# Shaping a minibinder for a DUF1492 protein

A tyrosine sits on one helix of a DUF1492 domain-containing protein from Peptoniphilus, in a site where hydrophobic side chains mingle with lysines. Here we follow a 90-residue minibinder against that site.

The target: MNWEKEVISRLKNYNYRKEAITNLKSRIGYIESNLTSVKTVSIDKDPIKGGGSKQEDILINNIVEKDLLLRNLRYCQREVEELDKAFEILTNTEYEVIQKLYLVGYKINLKDICNEMGYSKSNIYNISHAATKKLALYLYGKLMTE

The starting binder: MKIERVSENELEAESGFIKMRLEVEDDGKYRVIIDDDEAIVDTPKEVVEDVRGSFLMPIVNADSDDEYYQVWDEQDEMVAEVKKFLKEVQ

All structures and binding changes here come from computer prediction, with nothing measured at the bench.

The binder's first helix lies against target residues L101, Y102, I108, L110 and the tyrosine, Y125. Its second helix covers the target's E4, K5, I8, S9 and K12, while binder residues D37 and D63 form salt bridges with target lysines K121 and K107. Each mutant alters the current lead, which is initially the starting binder.

## I59W, V60I and Y69E

What do larger hydrophobic residues and a new acid do? Binder I59 touches the target's I8 and K12, V60 touches its K12, L101, Y102 and I108, and Y69 rests on its K5.

Predicted binding is weaker. The binder shifts: W59 loses its backbone bond to K12, I60 leaves I108, and E69 finds no stable partner. The added bulk may fit poorly.

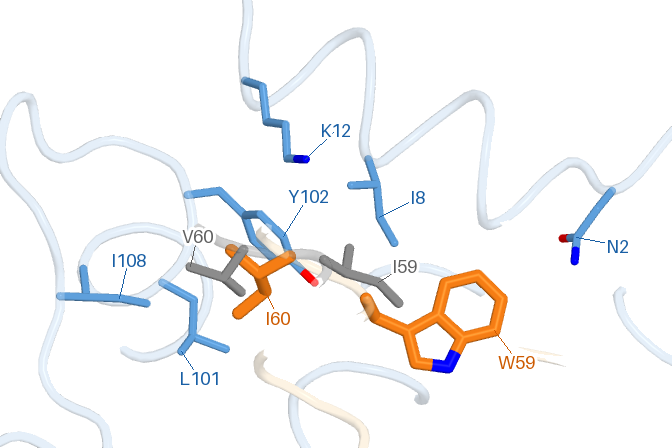
V60I and I59W near target I8, K12, L101, Y102 and I108, with old side chains gray, new ones orange and target residues blue. Each close-up shows one of several predicted models, with close polar atoms joined by dashes; the text counts only contacts that most of the models share.

## R52V, V60Q and N61V

Can polar and nonpolar positions trade character? Binder R52 grazes target Y125, V60 occupies the hydrophobic patch, and N61 leans on target K107 while hydrogen-bonding to the I108 backbone.

The predicted loss is large, and no reliable binding arrangement emerges. Burying a polar glutamine or giving up the asparagine could be costly, but there are no contacts to check.

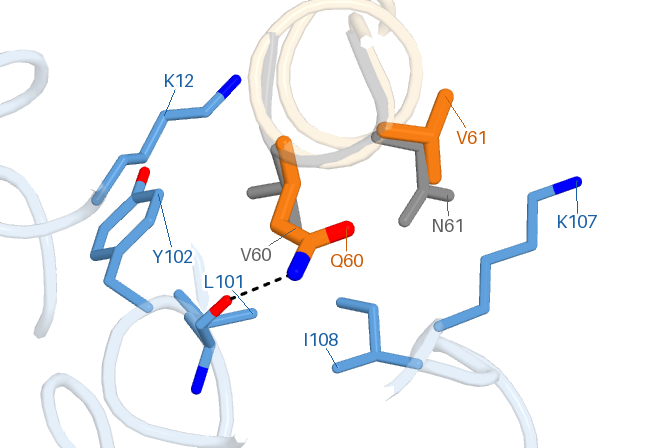
V60Q and N61V with target K12, L101, Y102, K107 and I108.

## I34T, E49Q and D65E

What about positions outside the existing contacts? Binder I34, E49 and D65 have no consistent target partners.

This mutant is predicted to bind better and becomes the current lead. Q49 hydrogen-bonds to target N126, while T34 and E65 remain unengaged. Binder L56 also picks up target L110, and M57 reaches N109. The neutral amide may suit its neighbor better than the acid does, though the mutations are not tested separately.

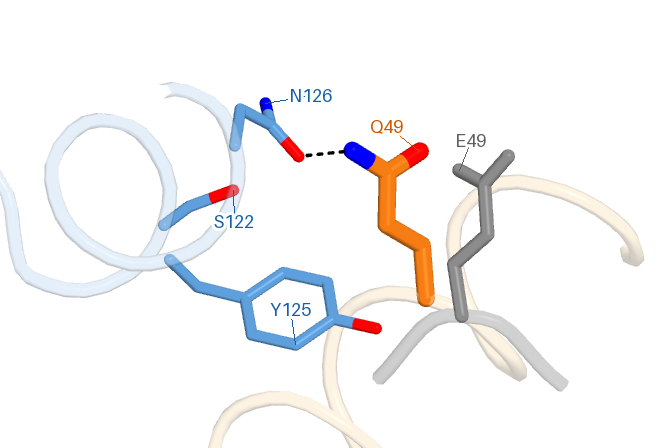
E49Q beside target S122, Y125 and N126.

## Q49L, N61Y and W72D

How does the site take a leucine, a tyrosine and an aspartate? Binder Q49 bonds to target N126, N61 holds K107 and I108, and W72, on the second helix, covers target E4, K5 and I8.

The predicted effect is negative. Y61 keeps the old contacts, but L49 trades its hydrogen bond for packing on target S122, and D72 disengages. Losing the broad tryptophan surface is a plausible cause.

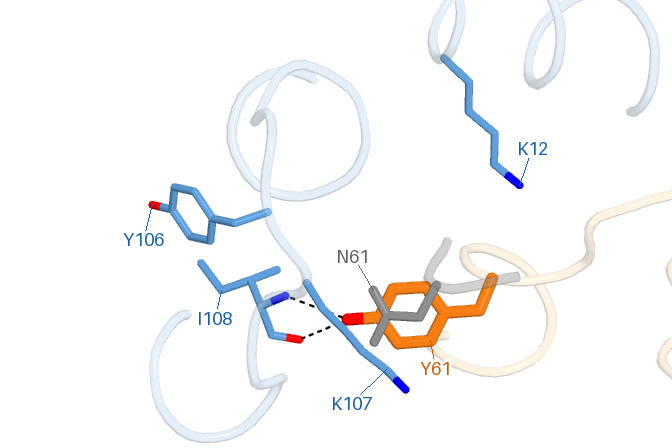
N61Y among target K12, Y106, K107 and I108.

## L56I, A62W and W72Y

What if the tryptophan moves to the loop? Binder L56 nestles against target L101, L110 and Y125, loop residue A62 brushes target K12, and W72 covers the E4–I8 stretch.

Predicted binding weakens. I56 adds target I124, W62 settles on target K5, I8 and S9, and Y72 hydrogen-bonds to E4. However, the binder repositions and Q49 loses target N126, so the new packing may come at the expense of the overall fit.

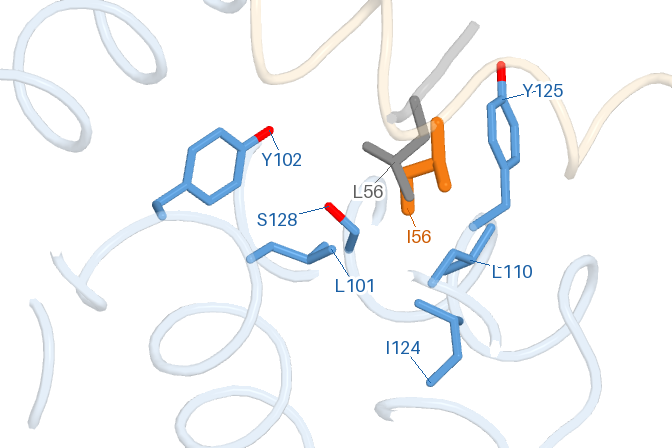
L56I surrounded by target L101, Y102, L110, I124, Y125 and S128.

## A62I, Y68E and W72F

How does a charge compare with a ring? Binder Y68 lies across target K5, I8, S9 and K12 and bonds to the K5 and S9 backbones. A62 and W72 flank it as before.

The result is a predicted loss. E68 forms a salt bridge with K12, I62 makes a backbone bond to it, and F72 keeps K5 and I8 but misses E4. An ion pair probably cannot replace the tyrosine's combined packing and hydrogen bonding.

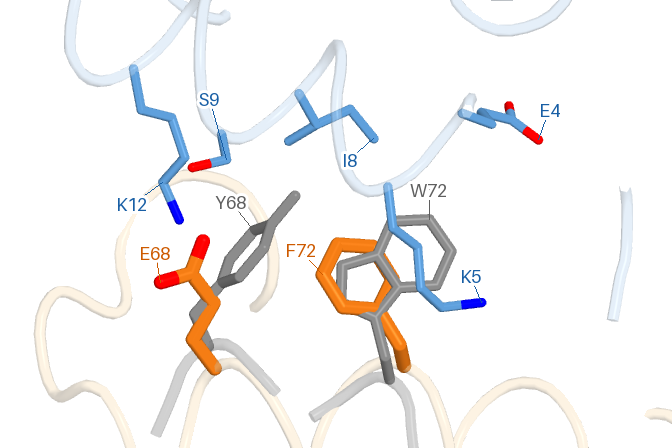
Y68E and W72F against target E4, K5, I8, S9 and K12.

## M57Q, I59A and V60A

What happens when the first helix becomes less hydrophobic? Binder M57 lies on target I108, N109 and L110. I59 and V60 make backbone bonds to target K12, and V60 also meets L101, Y102 and I108.

Predicted binding is stronger, making this the current lead. Q57 still rests on I108 and L110 and adds a hydrogen bond to the L110 backbone. Both alanines keep their bonds to K12, which need no side chain, and A60 still reaches Y102 and I108. Smaller residues may let the helix seat more comfortably, or the glutamine may be responsible.

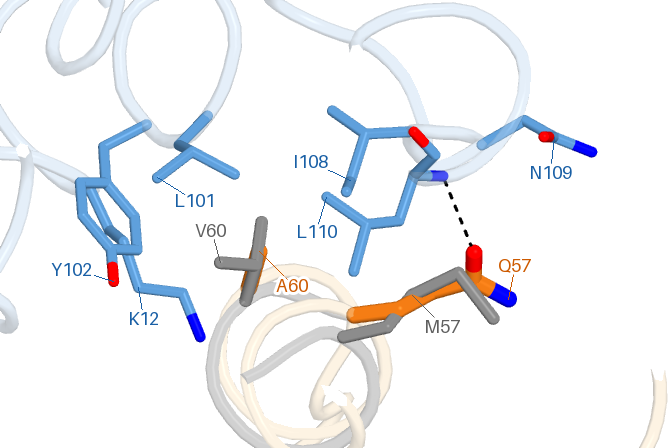
V60A and M57Q with target K12, L101, Y102, I108, N109 and L110.

## S54A, Q57N and K83E

Does trimming polar side chains matter? Binder S54 hydrogen-bonds to target K121, Q57 spans target I108 and L110, and K83 has no lasting contact.

The mutant is predicted to bind worse. A54 still touches K121 but lacks the hydroxyl to bond with it. N57 keeps the L110 backbone bond yet loses I108, probably because it is a carbon shorter.

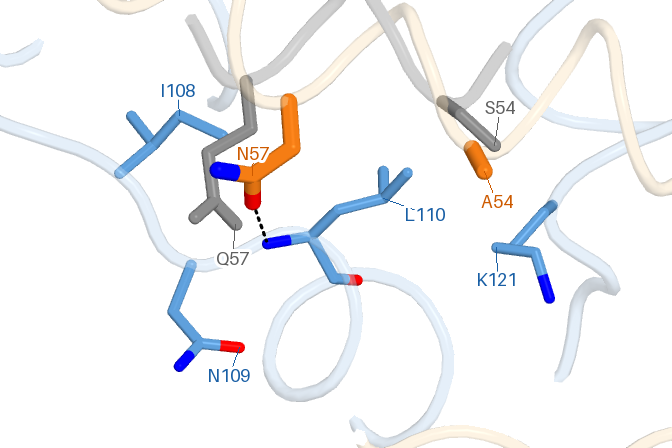
Q57N and S54A near target I108, N109, L110 and K121.

## R52M, N61D and D63W

Can the acid beside target K107 change position? Binder D63 pairs with that lysine, N61 touches it and bonds to the I108 backbone, and R52 now lies on target Y125.

Predicted binding is far weaker. M52 stays on Y125, but D61 loses the I108 bond and W63 drifts free. Binder Q49 also releases target S122 and N126. An aspartate side chain cannot donate a hydrogen bond as asparagine can, which may compound the missing salt bridge.

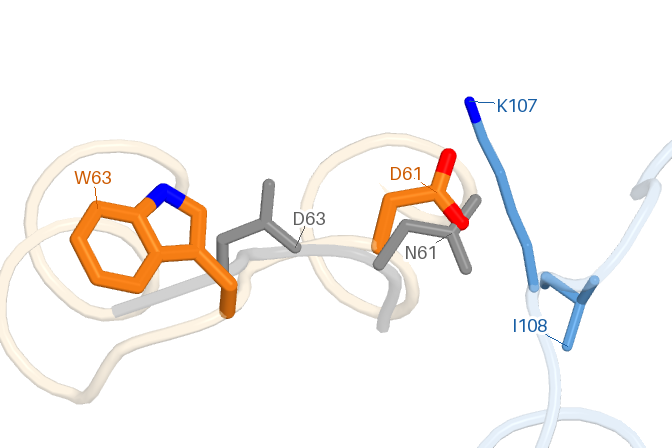
N61D and D63W beside target K107 and I108.

## Q49E, S54I and A62D

How do extra acids fare near this lysine-rich site? Binder Q49 bonds to target S122 and N126, S54 bonds to target K121, and A62 skims K12.

The predicted effect is strongly negative, with no dependable placement of the binder. The mutations remove an amide and a hydroxyl that both make hydrogen bonds, a possible but unconfirmed explanation.

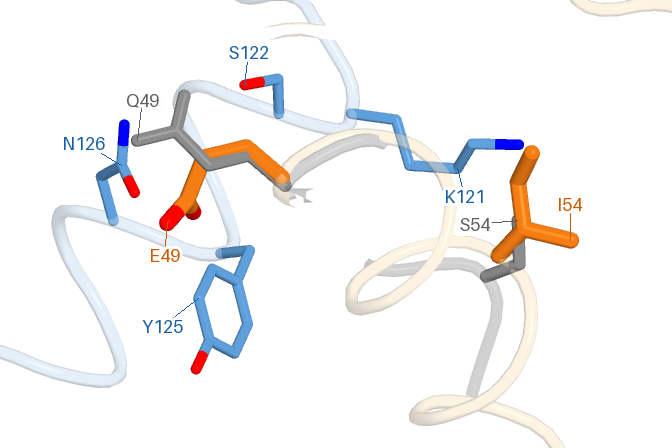
Q49E and S54I, overlaid on the current lead's pose, with target K121, S122, Y125 and N126.

## E46D, Q57L and A62T

Does leucine suit the spot over target I108 and L110? Binder Q57 packs there and bonds to the L110 backbone, while E46 and A62 only graze target S122 and K12, respectively.

A large predicted loss follows, again without a trustworthy pose. Leucine lacks the amide, but the earlier methionine is tolerated without one, so branching or the other mutations may matter too.

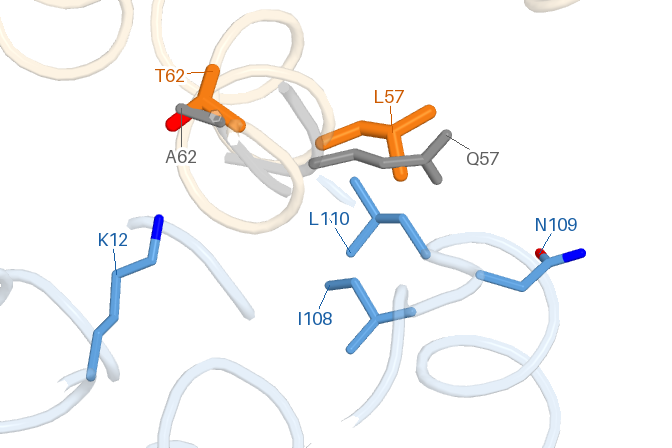
Q57L and A62T with target K12, I108, N109 and L110.

## R52I, L56F and A62K

What does a ring do beside target Y125? Binder L56 now contacts that tyrosine along with target L101 and I124. R52 also rests on Y125, and A62 skims K12.

This mutant is predicted to bind much worse. I52 keeps Y125, F56 adds target S128, and K62 makes a backbone bond to K12, but binder D63 loses its salt bridge. A new lysine near the target's lysines may be unwelcome, though the contacts do not explain so large a drop.

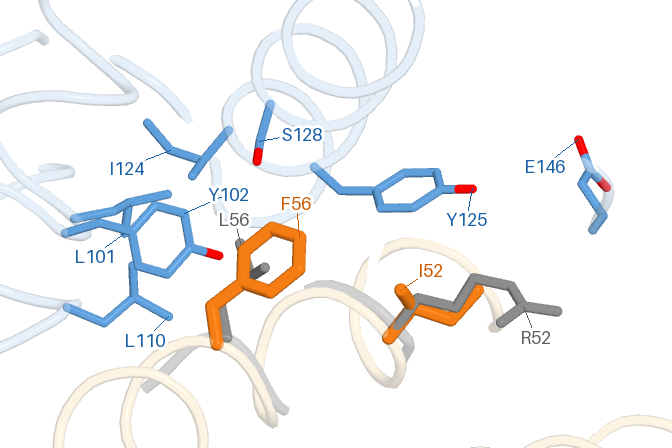
L56F and R52I near target L101, L110, I124, Y125 and S128.

## N61D, D63E and Y69R

How does the site respond to rearranged charges? Binder N61 and D63 hold the target's K107–I108 loop, and Y69 now hydrogen-bonds to target E6.

Predicted binding falls sharply. D61 again loses the I108 bond, and E63, despite keeping its charge, no longer pairs with K107. R69 lands near target K5, where like charges probably repel.

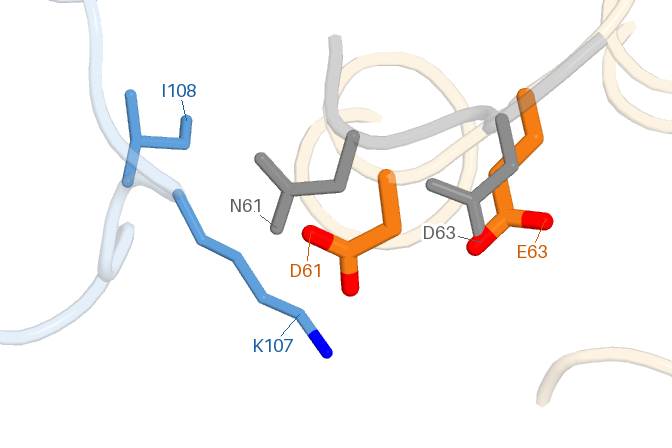
N61D and D63E next to target K107 and I108.

## T34W, D50H and L56Y

What do aromatic residues bring around target K121 and Y125? In the current lead, T34 hydrogen-bonds to K121, D50 forms a salt bridge with it, and L56 meets target L101, I124 and Y125.

The predicted effect is negative. W34 and H50 make only glancing contact, and binder S54 also loses its K121 bond. Y56 keeps Y125 and reaches target E4 and S128 but leaves L101 and I124. Dismantling the polar cluster around K121 likely contributes.

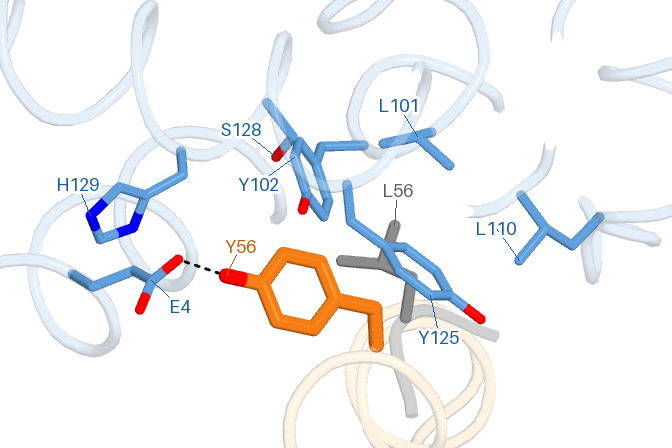
L56Y among target E4, L101, L110, Y125 and S128.

## L56M, Y69S and Q75D

How do an unbranched side chain and two small polar residues fare? Binder L56 touches target L101, I124 and Y125, Y69 bonds to target E6, and Q75 brushes Y125.

There is a predicted gain, and this becomes the current lead. M56 fits against target L110, I124 and Y125, S69 hydrogen-bonds to K5, and D75 has no regular partner. Binder W72 also regains target E4. Methionine's flexibility may suit this pocket better than branches or rings, although its effect is not isolated.

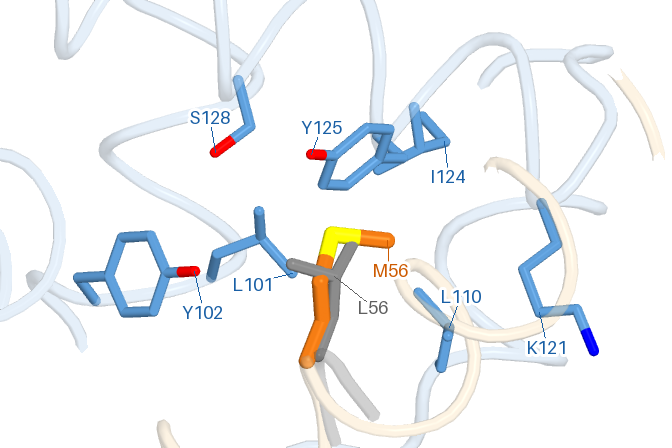
L56M with target L101, L110, I124, Y125 and S128.

## D37Y, R52K and N61D

What if an acid is removed at one end of the site and added at the other? Binder D37, on a strand, pairs with target K121, R52 lies on Y125, and N61 holds K107 and I108.

Predicted binding is much weaker. Y37 merely rests on K121, and binder Y68 loses its bonds to the target backbone. K52 and D61 keep their predecessors' contacts, including the I108 bond this time. The lost salt bridge may matter, and every mutant carrying N61D has a large predicted loss, though always alongside other mutations.

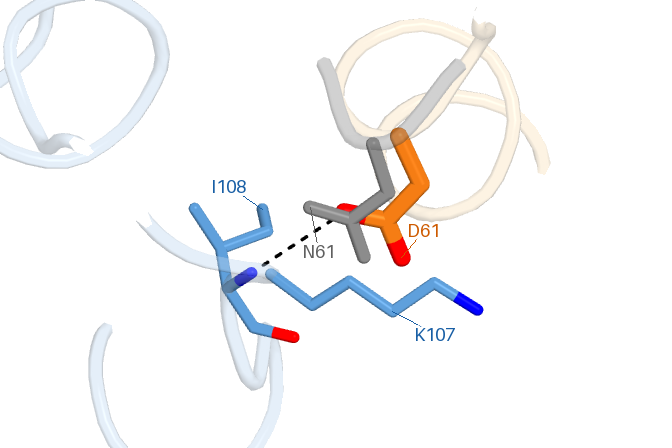
N61D beside target K107 and I108.

## What this target wants from a binder

The best design carries I34T, E49Q, L56M, M57Q, I59A, V60A, D65E, Y69S and Q75D. It is predicted to bind far better than the starting binder, with a confidently modelled interface.

Its sequence: MKIERVSENELEAESGFIKMRLEVEDDGKYRVITDDDEAIVDTPKEVVQDVRGSFMQPAANADSEDEYSQVWDEDDEMVAEVKKFLKEVQ

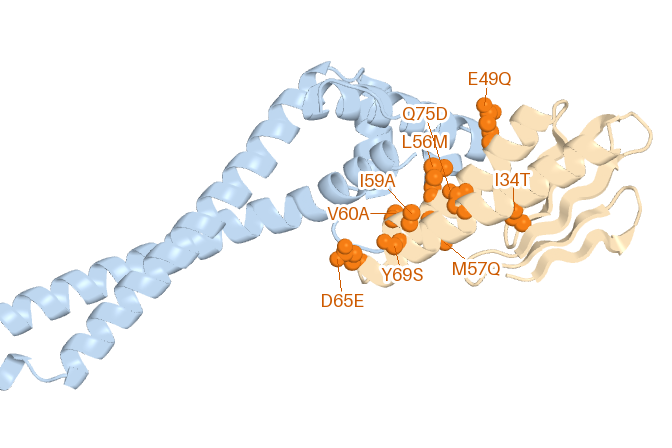
The final complex, with the target pale blue, the binder pale orange and side chains that differ from the start as orange spheres.

Because the mutations come in groups, these preferences are inferences. On the binder's first helix, the predictions favor flexible M56 against target L110, I124 and Y125, with R52 also on that tyrosine. They favor amides at 49, 57 and 61 to bond with target N126 and the L110 and I108 backbones, and alanines at 59, 60 and 62, where the backbone engages target K12.

The other target lysines call for well-placed polar partners: binder T34, D37, D50 and S54 around K121, D63 at K107 and S69 at K5. On the second helix, the large aromatics Y68 and W72 cover the target's E4–K12 stretch.

The predictions discourage rings at binder position 56, extra bulk at 59, 60 and 62, acids at 61, 68 and 72, a positive charge at 69, and giving up the salt bridges to the target's lysines.